The starting design is an antibody Fv modelled against DNA primase from Methanomicrobiales. All structures and binding effects described here are computed, not measured.

Target sequence: MTEDPITRLHDLVRRYTTASVLPDIGSYRPITGQKPGQCIFRGCTEPIAWEDARGGNFLCEGHYLVMKQWFADARKGLMPGSAAALFSQDPESR

Starting design: VH: QVQLVQSGAEVKKPGASVKVSCKAFGYNFTSYLIHWVRQAPGQGLEWVGWIAIPLNITNYAQKFQGRVTMTRDTSISTAYMELSRLRSDDTAVYYCARTKRGGYYALIWGQGTMVTVSS VL: DIQMTQSPSSVSASVGDRVTIACRASESVGDELNWYQQRPGKAPQLLIYAASKLNSGVPSRFSGSGSGTDFTLTINSLQPEDFATYYCQQDYSKEDTFGGGTKLEIK

In silico complex, binder last:
């Protein structure tokens, strides 16, 4: 059976983040100013940079880009993480 | 320098097939996605499809499904687009274009290949 | 698939003018909207990606804005070399689509 990109996306979120449901990555907006909070990626101590529209779910800049890529790959019908070397080390991705 | 060089102009009859090549220079061919985009004379851009080179996975526009095949030969850093059962409204310039790493927008464009379909 | 509607289809303007080109998606594409410039007889070139990010080497007089379904390309202080056709393109869905183009003509 062919692996499903959406199922893989759920598995990555479950494994690597504290999120209880699949995030709506398109709802995230930049944080302005200072506020308390922690990136939802497990063990991340980087400053928060993004907050979802519903509030309370934060991402640092690096993990926002990672999760955005996971969702973009899945929307294209590609397995999330299959192009991991392409986005996080590519200066053009910033 | 990063560059895509396409095969030369083609003249074909209705019902034939054409295979356009797109040779990559100056980068790691297997790390990117290649789009194919066409433009009929005096008309706008039309997306034909893409091939994810490292994964050998293709996506085609519904309009071309069943008539287009996109392939690659990583040993010579070349992508191909073959369009079959040609008709006069397939007359266009065909472009290949590479993305940035991890992206899906077309960053580096080939020079274009004119395909003319006439009886 | 997602249809992209550009307006206007053509515009005439003078050097130094500010020009605005609109692009509307039939459903939300988030910020996955790109702008290309095509000069006569040339291949297209990327101007803007992710709605608002300038490609390397693109002059700062170009800017992009919008999200979801409504997007705008703005050219501040139009230059003679900006005479071209401009295309928006969504890369959000499995299949990409281009807008119909906007031809920018110098008065």
């Amino acid at each position: 059976m062919t692996e499903d990109p959406i199922t893989r996306l759920h598995d990555l979120v479950r494994r690597y983040t504290t999120a209880s449901v699949l995030p709506d990555i398109g709802s995230y907006r930049p944080i302005t100013g200072q506020k308390p909070g922690q990136c939802i990626f497990r063990g991340c101590t980087e400053p928060i940079a993004w907050e979802d529209a519903r509030g309370g779910n934060f991402l640092c800049e690096g993990h926002y880009l990672v999760m955005k890529q996971w969702f973009a790959d899945a929307r294209k019908g590609l397995m999330p993480g299959s192009a991991a070397a392409l986005f996080s080390q590519d200066p053009e991705s910033r | 320098q990063v560059q895509l060089v396409q095969s030369g102009a083609e003249v074909k009859k209705p019902g034939a097939s054409v295979k356009v090549s797109c040779k990559a220079f100056g980068y790691n061919f297997t790390s990117y996605l290649i789009h194919w985009v066409r433009q009929a004379p005096g008309q706008g851009l039309e997306w034909v499809g893409w091939i994810a080179i490292p994964l050998n996975i293709t996506n085609y526009a519904q309009k071309f499904q069943g008539r287009v095949t996109m392939t690659r030969d990583t040993s010579i850093s070349t992508a191909y687009m073959e369009l079959s059962r040609l008709r006069s409204d397939d007359t266009a310039v065909y472009y290949c274009a590479r993305t940035k790493r991890g992206g899906y927008y077309a960053l580096i464009w080939g020079q274009g290949t004119m395909v003319t379909v006439s009886s | 698939d997602i249809q992209m509607t550009q307006s206007p289809s053509s515009v005439s303007a003078s050097v130094g003018d500010r020009v605005t080109i609109a692009c509307r998606a039939s459903e939300s594409v988030g910020d996955e909207l790109n702008w290309y410039q095509q000069r006569p007889g040339k291949a297209p070139q990327l101007l803007i990606y992710a709605a608002s990010k300038l490609n390397s080497g693109v002059p700062s007089r170009f800017s992009g804005s919008g999200s979801g379904t409504d997007f705008t390309l703005t050219i501040n202080s139009l230059q003679p070399e900006d005479f071209a056709t401009y295309y928006c393109q969504q890369d959000y869905s499995k299949e990409d689509t281009f807008g119909g183009g906007t031809k920018l003509e110098i008065k």

Numbering runs sequentially along each chain. Light-chain Asp31, Glu32 and Asp96 form salt bridges with target Lys68, Arg75 and Lys76, respectively, while the backbone of light-chain residues 91 to 93 hydrogen-bonds to the latter two. Heavy-chain Tyr104 rests against target Ala72, Lys76 and Leu78 and hydrogen-bonds to Asp73. This design is the running best until a mutant outranks it.

## Mutant 1

Heavy-chain arginine 101 to tyrosine, with light-chain tyrosine 92 to threonine, is predicted to diminish affinity greatly. The original arginine hydrogen-bonds to the backbone of target Ala85, and the original tyrosine lies against target Arg75. The mutant cannot be placed reliably, so its contacts are unknown.

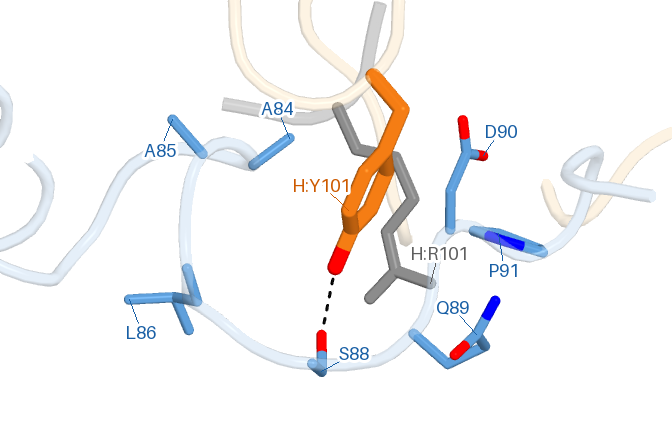
Heavy-chain arginine 101 to tyrosine near target Ala85 and Asp90, with the old side chain gray, the new one orange and target residues blue. Each close-up shows one of several predicted models, with close polar atoms joined by dashes; a bond that most other predictions lack is treated as absent in the text.

## Mutant 2

With heavy-chain serine 31 to methionine and leucine 107 to asparagine, the modelled complex seems about as tightly bound. Methionine meets target Ala85, asparagine gives up a faint contact with target Glu92, and heavy-chain Tyr32 now hydrogen-bonds to that glutamate. Neither mutation is kept.

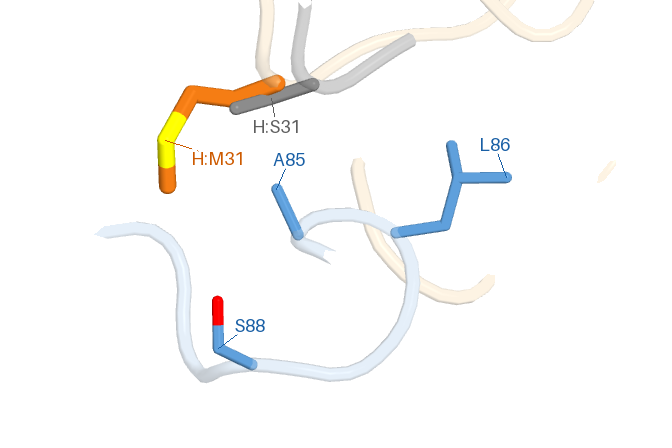
Heavy-chain serine 31 to methionine beside target Ala85 and Leu86.

## Mutant 3

For heavy-chain arginine 101 to serine and light-chain asparagine 55 to histidine, predicted binding is essentially unchanged. Serine hydrogen-bonds to the target backbone at Phe87 instead of Ala85, perhaps an even trade. Light-chain position 55 makes no lasting contact either way. The starting design stays.

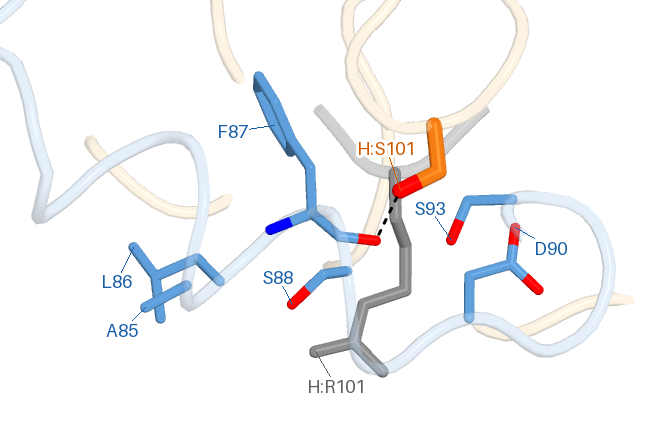
Heavy-chain arginine 101 to serine near target Ala85, Phe87 and Asp90.

## Mutant 4

The binder with heavy-chain arginine 101 to tyrosine and leucine 107 to tyrosine is a weaker predicted hit than the running best. Tyrosine may be unable to reproduce the hydrogen bond that arginine or serine makes to the target backbone, but no dependable structure confirms this.

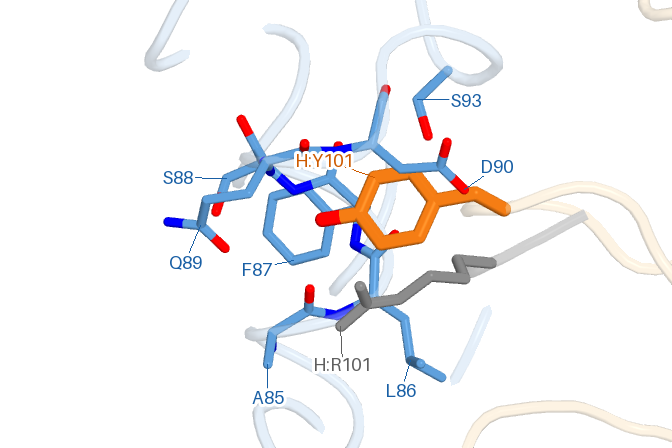
Heavy-chain arginine 101 to tyrosine, overlaid on the earlier pose near target Ala85 and Phe87.

## Mutant 5

Here heavy-chain serine 31 to threonine and lysine 100 to histidine are examined. Computed binding is hardly affected. Threonine skims the target much as serine does, while histidine exchanges lysine's contact with target Glu92 for a glancing one with Phe87. Neither is retained.

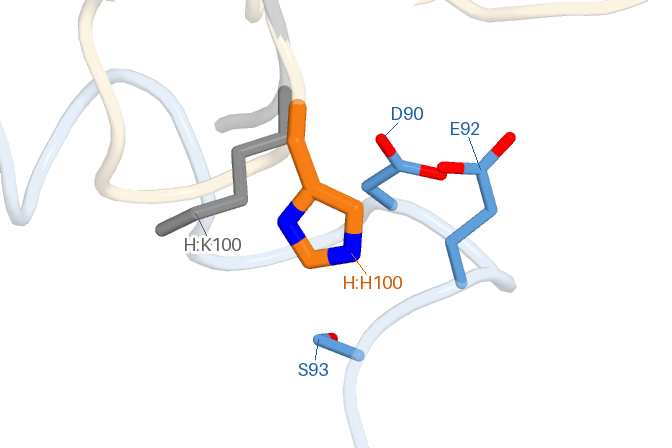
Heavy-chain lysine 100 to histidine near target Asp90 and Glu92.

## Mutant 6

Heavy-chain tryptophan 50 to methionine, with light-chain glycine 30 to glutamate, is predicted to enhance affinity. Methionine loses tryptophan's contacts with target Lys76 and Leu78, but glutamate reaches target Gly26, and heavy-chain Tyr32 gains a hydrogen bond to target Asp90. Extra negative charge may suit the target's nearby basic residues, though neither mutation is tested alone. Both enter the running best.

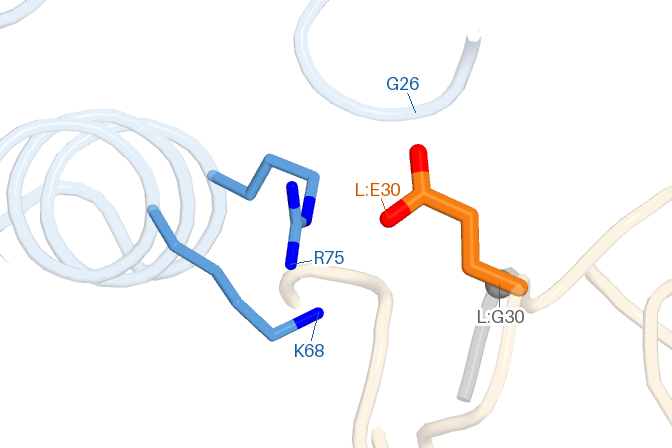
Light-chain glycine 30 to glutamate near target Gly26, Lys68 and Arg75.

## Mutant 7

With light-chain glutamate 30 to threonine and lysine 94 to glutamine, the modelled complex seems more loosely bound. Threonine only grazes target Gly26, and glutamine leans on target Lys76 where lysine had a backbone-to-backbone hydrogen bond with Arg75. Either change could be responsible.

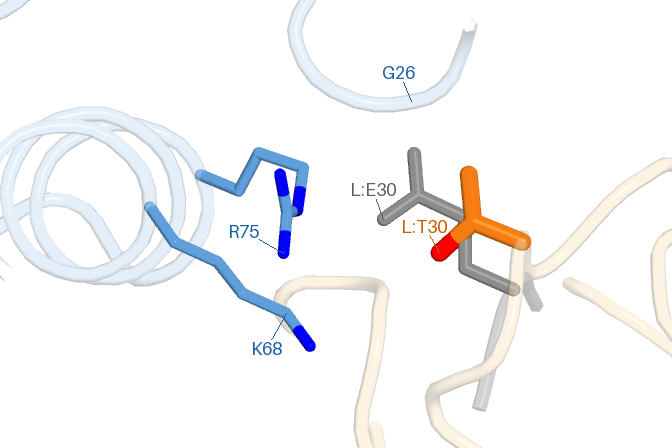
Light-chain glutamate 30 to threonine near target Gly26, Lys68 and Arg75.

## Mutant 8

For heavy-chain arginine 101 to leucine and tyrosine 104 to leucine, predicted binding is greatly weakened. In the running best, this arginine touches target Ser88 and Asp90. No trustworthy pose emerges for the mutant, but leucine lacks tyrosine's ring and its hydroxyl for bonding to target Asp73, a plausible cost.

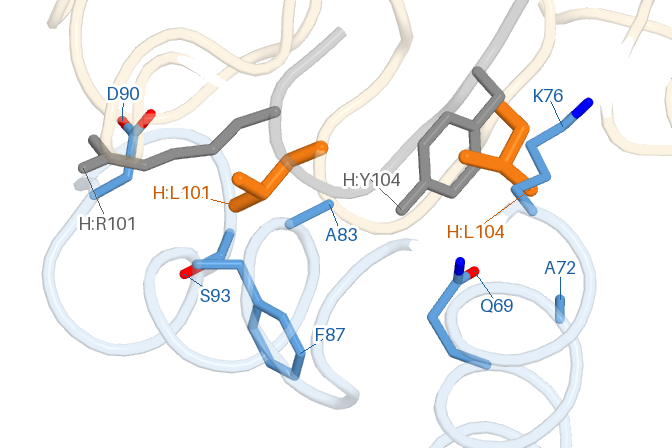
Heavy-chain arginine 101 and tyrosine 104, each to leucine, near target Ala72, Lys76 and Asp90.

## Mutant 9

The binder with heavy-chain lysine 100 to asparagine and light-chain tyrosine 92 to glutamate is a far weaker predicted hit. Its placement is uncertain. The lysine has no persistent contact in the running best, so suspicion falls on removing the ring from target Arg75.

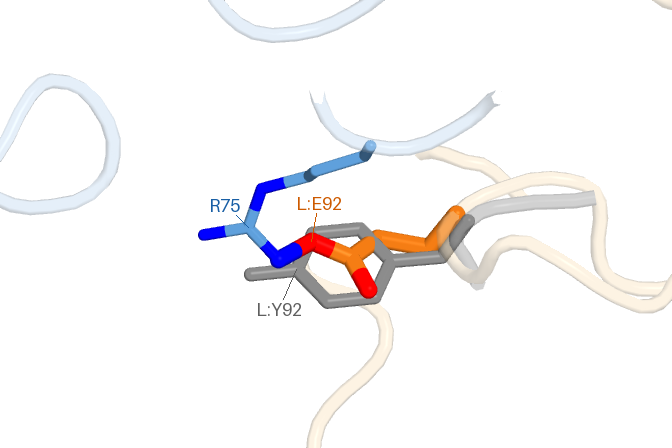
Light-chain tyrosine 92 to glutamate beside target Arg75.

## Mutant 10

Here heavy-chain lysine 100 to glutamine and light-chain aspartate 91 to tryptophan are examined. Computed binding is sharply diminished, leaving no credible pose. The aspartate's backbone hydrogen-bonds to target Lys76, and a bulky, uncharged replacement might distort that arrangement.

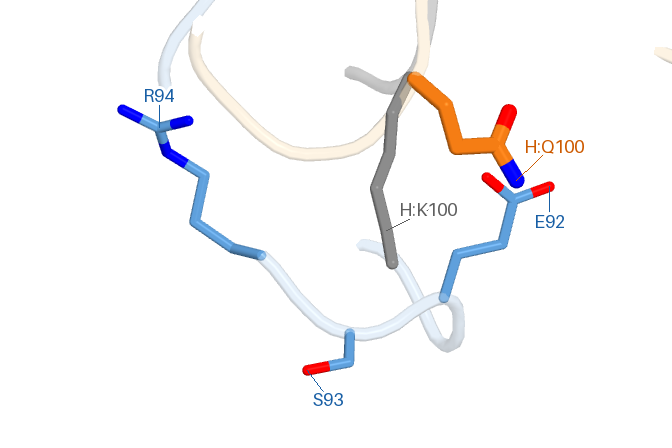
Heavy-chain lysine 100 to glutamine, overlaid on the earlier pose near target Glu92, Ser93 and Arg94.

## Mutant 11

Heavy-chain alanine 52 to methionine, with light-chain aspartate 91 to tryptophan, is predicted to reduce affinity greatly. The alanine only brushes target Leu78, and the new contacts cannot be established. A similar loss with a different partner points toward the tryptophan.

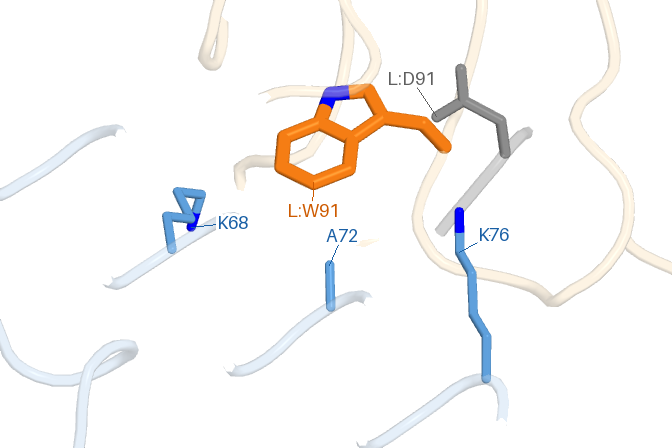
Light-chain aspartate 91 to tryptophan near target Lys68, Ala72 and Lys76.

## Mutant 12

With heavy-chain isoleucine 57 to lysine and glycine 103 to arginine, the modelled complex seems more tightly bound. Lysine preserves isoleucine's packing against target Leu78, presumably through its hydrocarbon stem, and arginine adds a marginal contact with target Gln69. These contacts do not explain the gain. Both mutations join the running best.

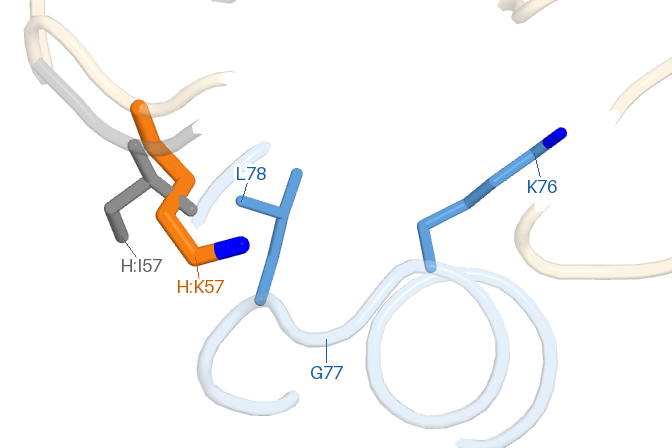
Heavy-chain isoleucine 57 to lysine beside target Lys76, Gly77 and Leu78.

## Mutant 13

For heavy-chain serine 31 to lysine and light-chain tyrosine 92 to glutamate, predicted binding is much weaker. Lysine, like serine, merely skims target Leu86 and Phe87. The new glutamate and light-chain Glu30 both form salt bridges with target Arg75, but the tyrosine's backbone hydrogen bond disappears. Charge pairing apparently cannot replace that bond and the ring.

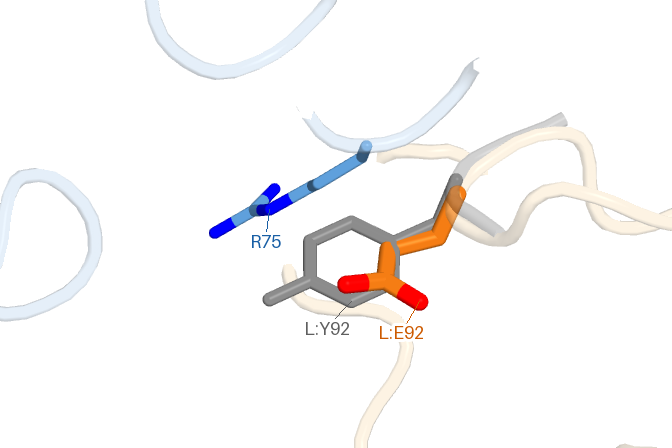
Light-chain tyrosine 92 to glutamate with target Arg75.

## Mutant 14

The binder with light-chain aspartate 91 to tryptophan and serine 93 to methionine is a much weaker predicted hit. Both original residues hold target Lys76 through their backbones. Larger side chains may reshape this loop, although the mutant's structure is too uncertain to tell.

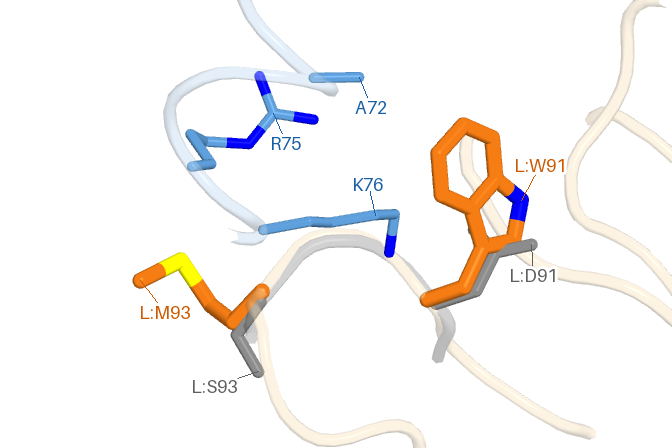
Light-chain aspartate 91 to tryptophan and serine 93 to methionine near target Arg75 and Lys76.

## Mutant 15

Here heavy-chain tyrosine 32 to phenylalanine and light-chain tyrosine 92 to phenylalanine are examined. Computed binding is about the same. The heavy-chain ring loses contact with target Asp90, while the light-chain residue keeps its packing and backbone bond to target Arg75. Both hydroxyls appear dispensable, but neither mutation is adopted.

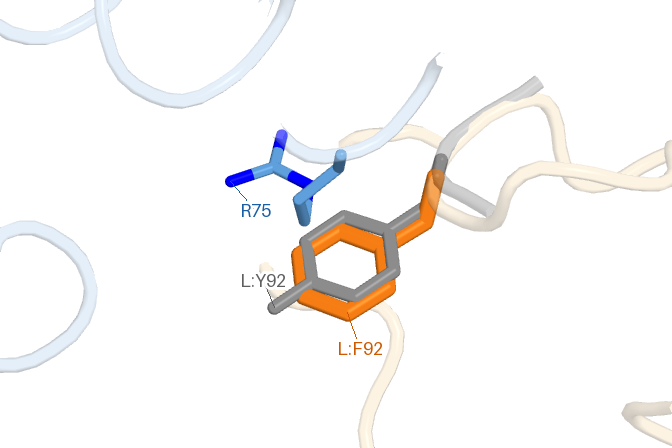
Light-chain tyrosine 92 to phenylalanine beside target Arg75.

## Mutant 16

Heavy-chain serine 31 to threonine and tyrosine 32 to arginine are predicted to leave affinity roughly intact. Threonine hydrogen-bonds to target Asp90, and arginine replaces tyrosine's hydrogen bond there with a salt bridge. The arrangements seem interchangeable, and the running best stands.

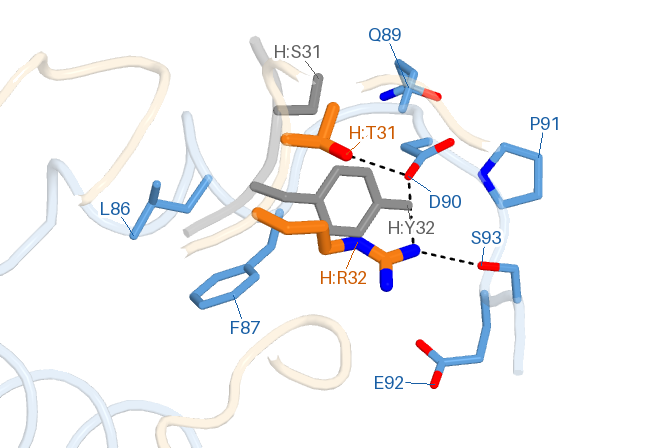
Heavy-chain serine 31 to threonine and tyrosine 32 to arginine near target Phe87 and Asp90.

## Mutant 17

With light-chain glutamate 30 to glutamine and tyrosine 92 to glutamate, the modelled complex seems far more loosely bound and has no convincing pose. Glutamine removes a negative charge close to target Asp24, but losing the ring against target Arg75 probably outweighs any relief from repulsion.

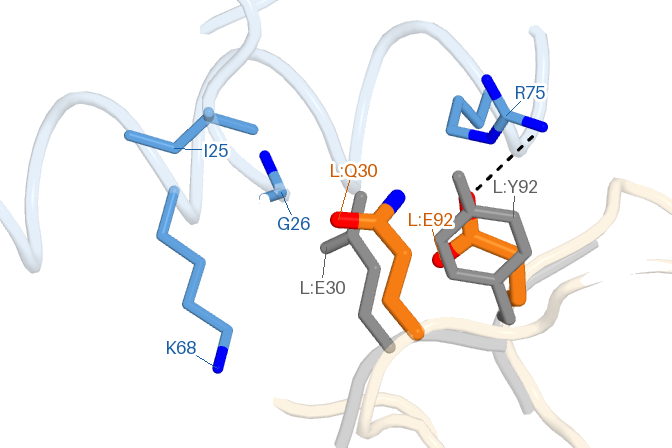
Light-chain glutamate 30 to glutamine and tyrosine 92 to glutamate near target Gly26 and Arg75.

## Mutant 18

For heavy-chain alanine 52 to aspartate and leucine 55 to aspartate, predicted binding is improved. The pose shifts: heavy-chain Asp52 meets target Leu78, heavy-chain positions 54 and 55 release target Leu86, and heavy-chain Gly102 loses its bond to target Gln69. Heavy-chain Arg101 leaves target Asp90 to lie against Leu78 and form a salt bridge with Asp73, which may underlie the gain. Both mutations are kept.

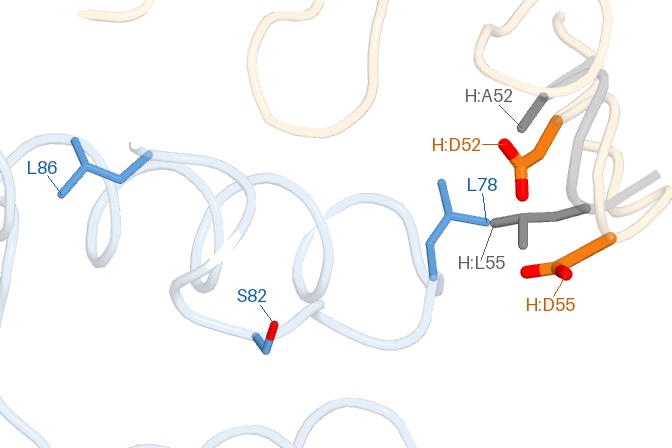
Heavy-chain alanine 52 and leucine 55, each to aspartate, near target Leu78, Ser82 and Leu86.

## The resulting design

Mutant 18 is the overall best, with a confidently modelled interface and far better predicted binding than the start. It carries heavy-chain Met50, Asp52, Asp55, Lys57 and Arg103, plus light-chain Glu30.

Final sequence: VH: QVQLVQSGAEVKKPGASVKVSCKAFGYNFTSYLIHWVRQAPGQGLEWVGMIDIPDNKTNYAQKFQGRVTMTRDTSISTAYMELSRLRSDDTAVYYCARTKRGRYYALIWGQGTMVTVSS VL: DIQMTQSPSSVSASVGDRVTIACRASESVEDELNWYQQRPGKAPQLLIYAASKLNSGVPSRFSGSGSGTDFTLTINSLQPEDFATYYCQQDYSKEDTFGGGTKLEIK

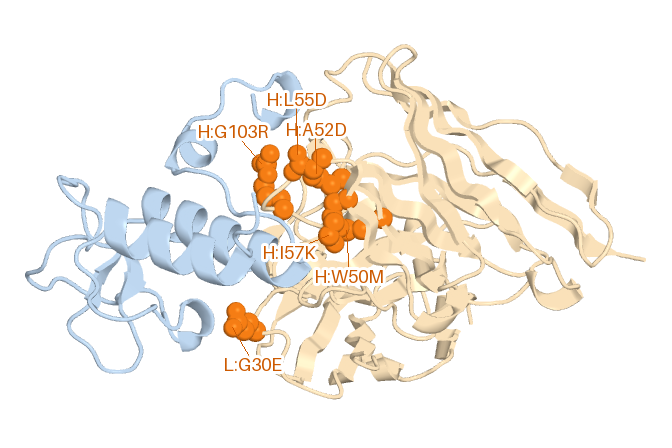
The final complex, with the target pale blue, the binder pale orange and side chains that differ from the start as orange spheres.

The predictions favor an acidic light-chain surface, with Asp31, Glu32 and Asp96 facing target Lys68, Arg75 and Lys76. They also favor preserving the backbone bonds of light-chain positions 91 to 93, with compact aspartate and serine flanking tyrosine or phenylalanine.

On the heavy chain, the preferred model places aromatic Tyr104 and basic Arg101 against target Asp73 and Leu78, with the binder's Asp52 and Lys57 also covering that leucine. Heavy-chain positions 31 and 32 appear more permissive.

Because mutations come in pairs, individual effects remain inferences. The predictions argue most consistently against tryptophan at light-chain 91 and glutamate at light-chain 92, even when the latter adds salt bridges. More tentatively, they disfavor threonine at light-chain 30 or 92, tyrosine or leucine at heavy-chain 101, and leucine at heavy-chain 104.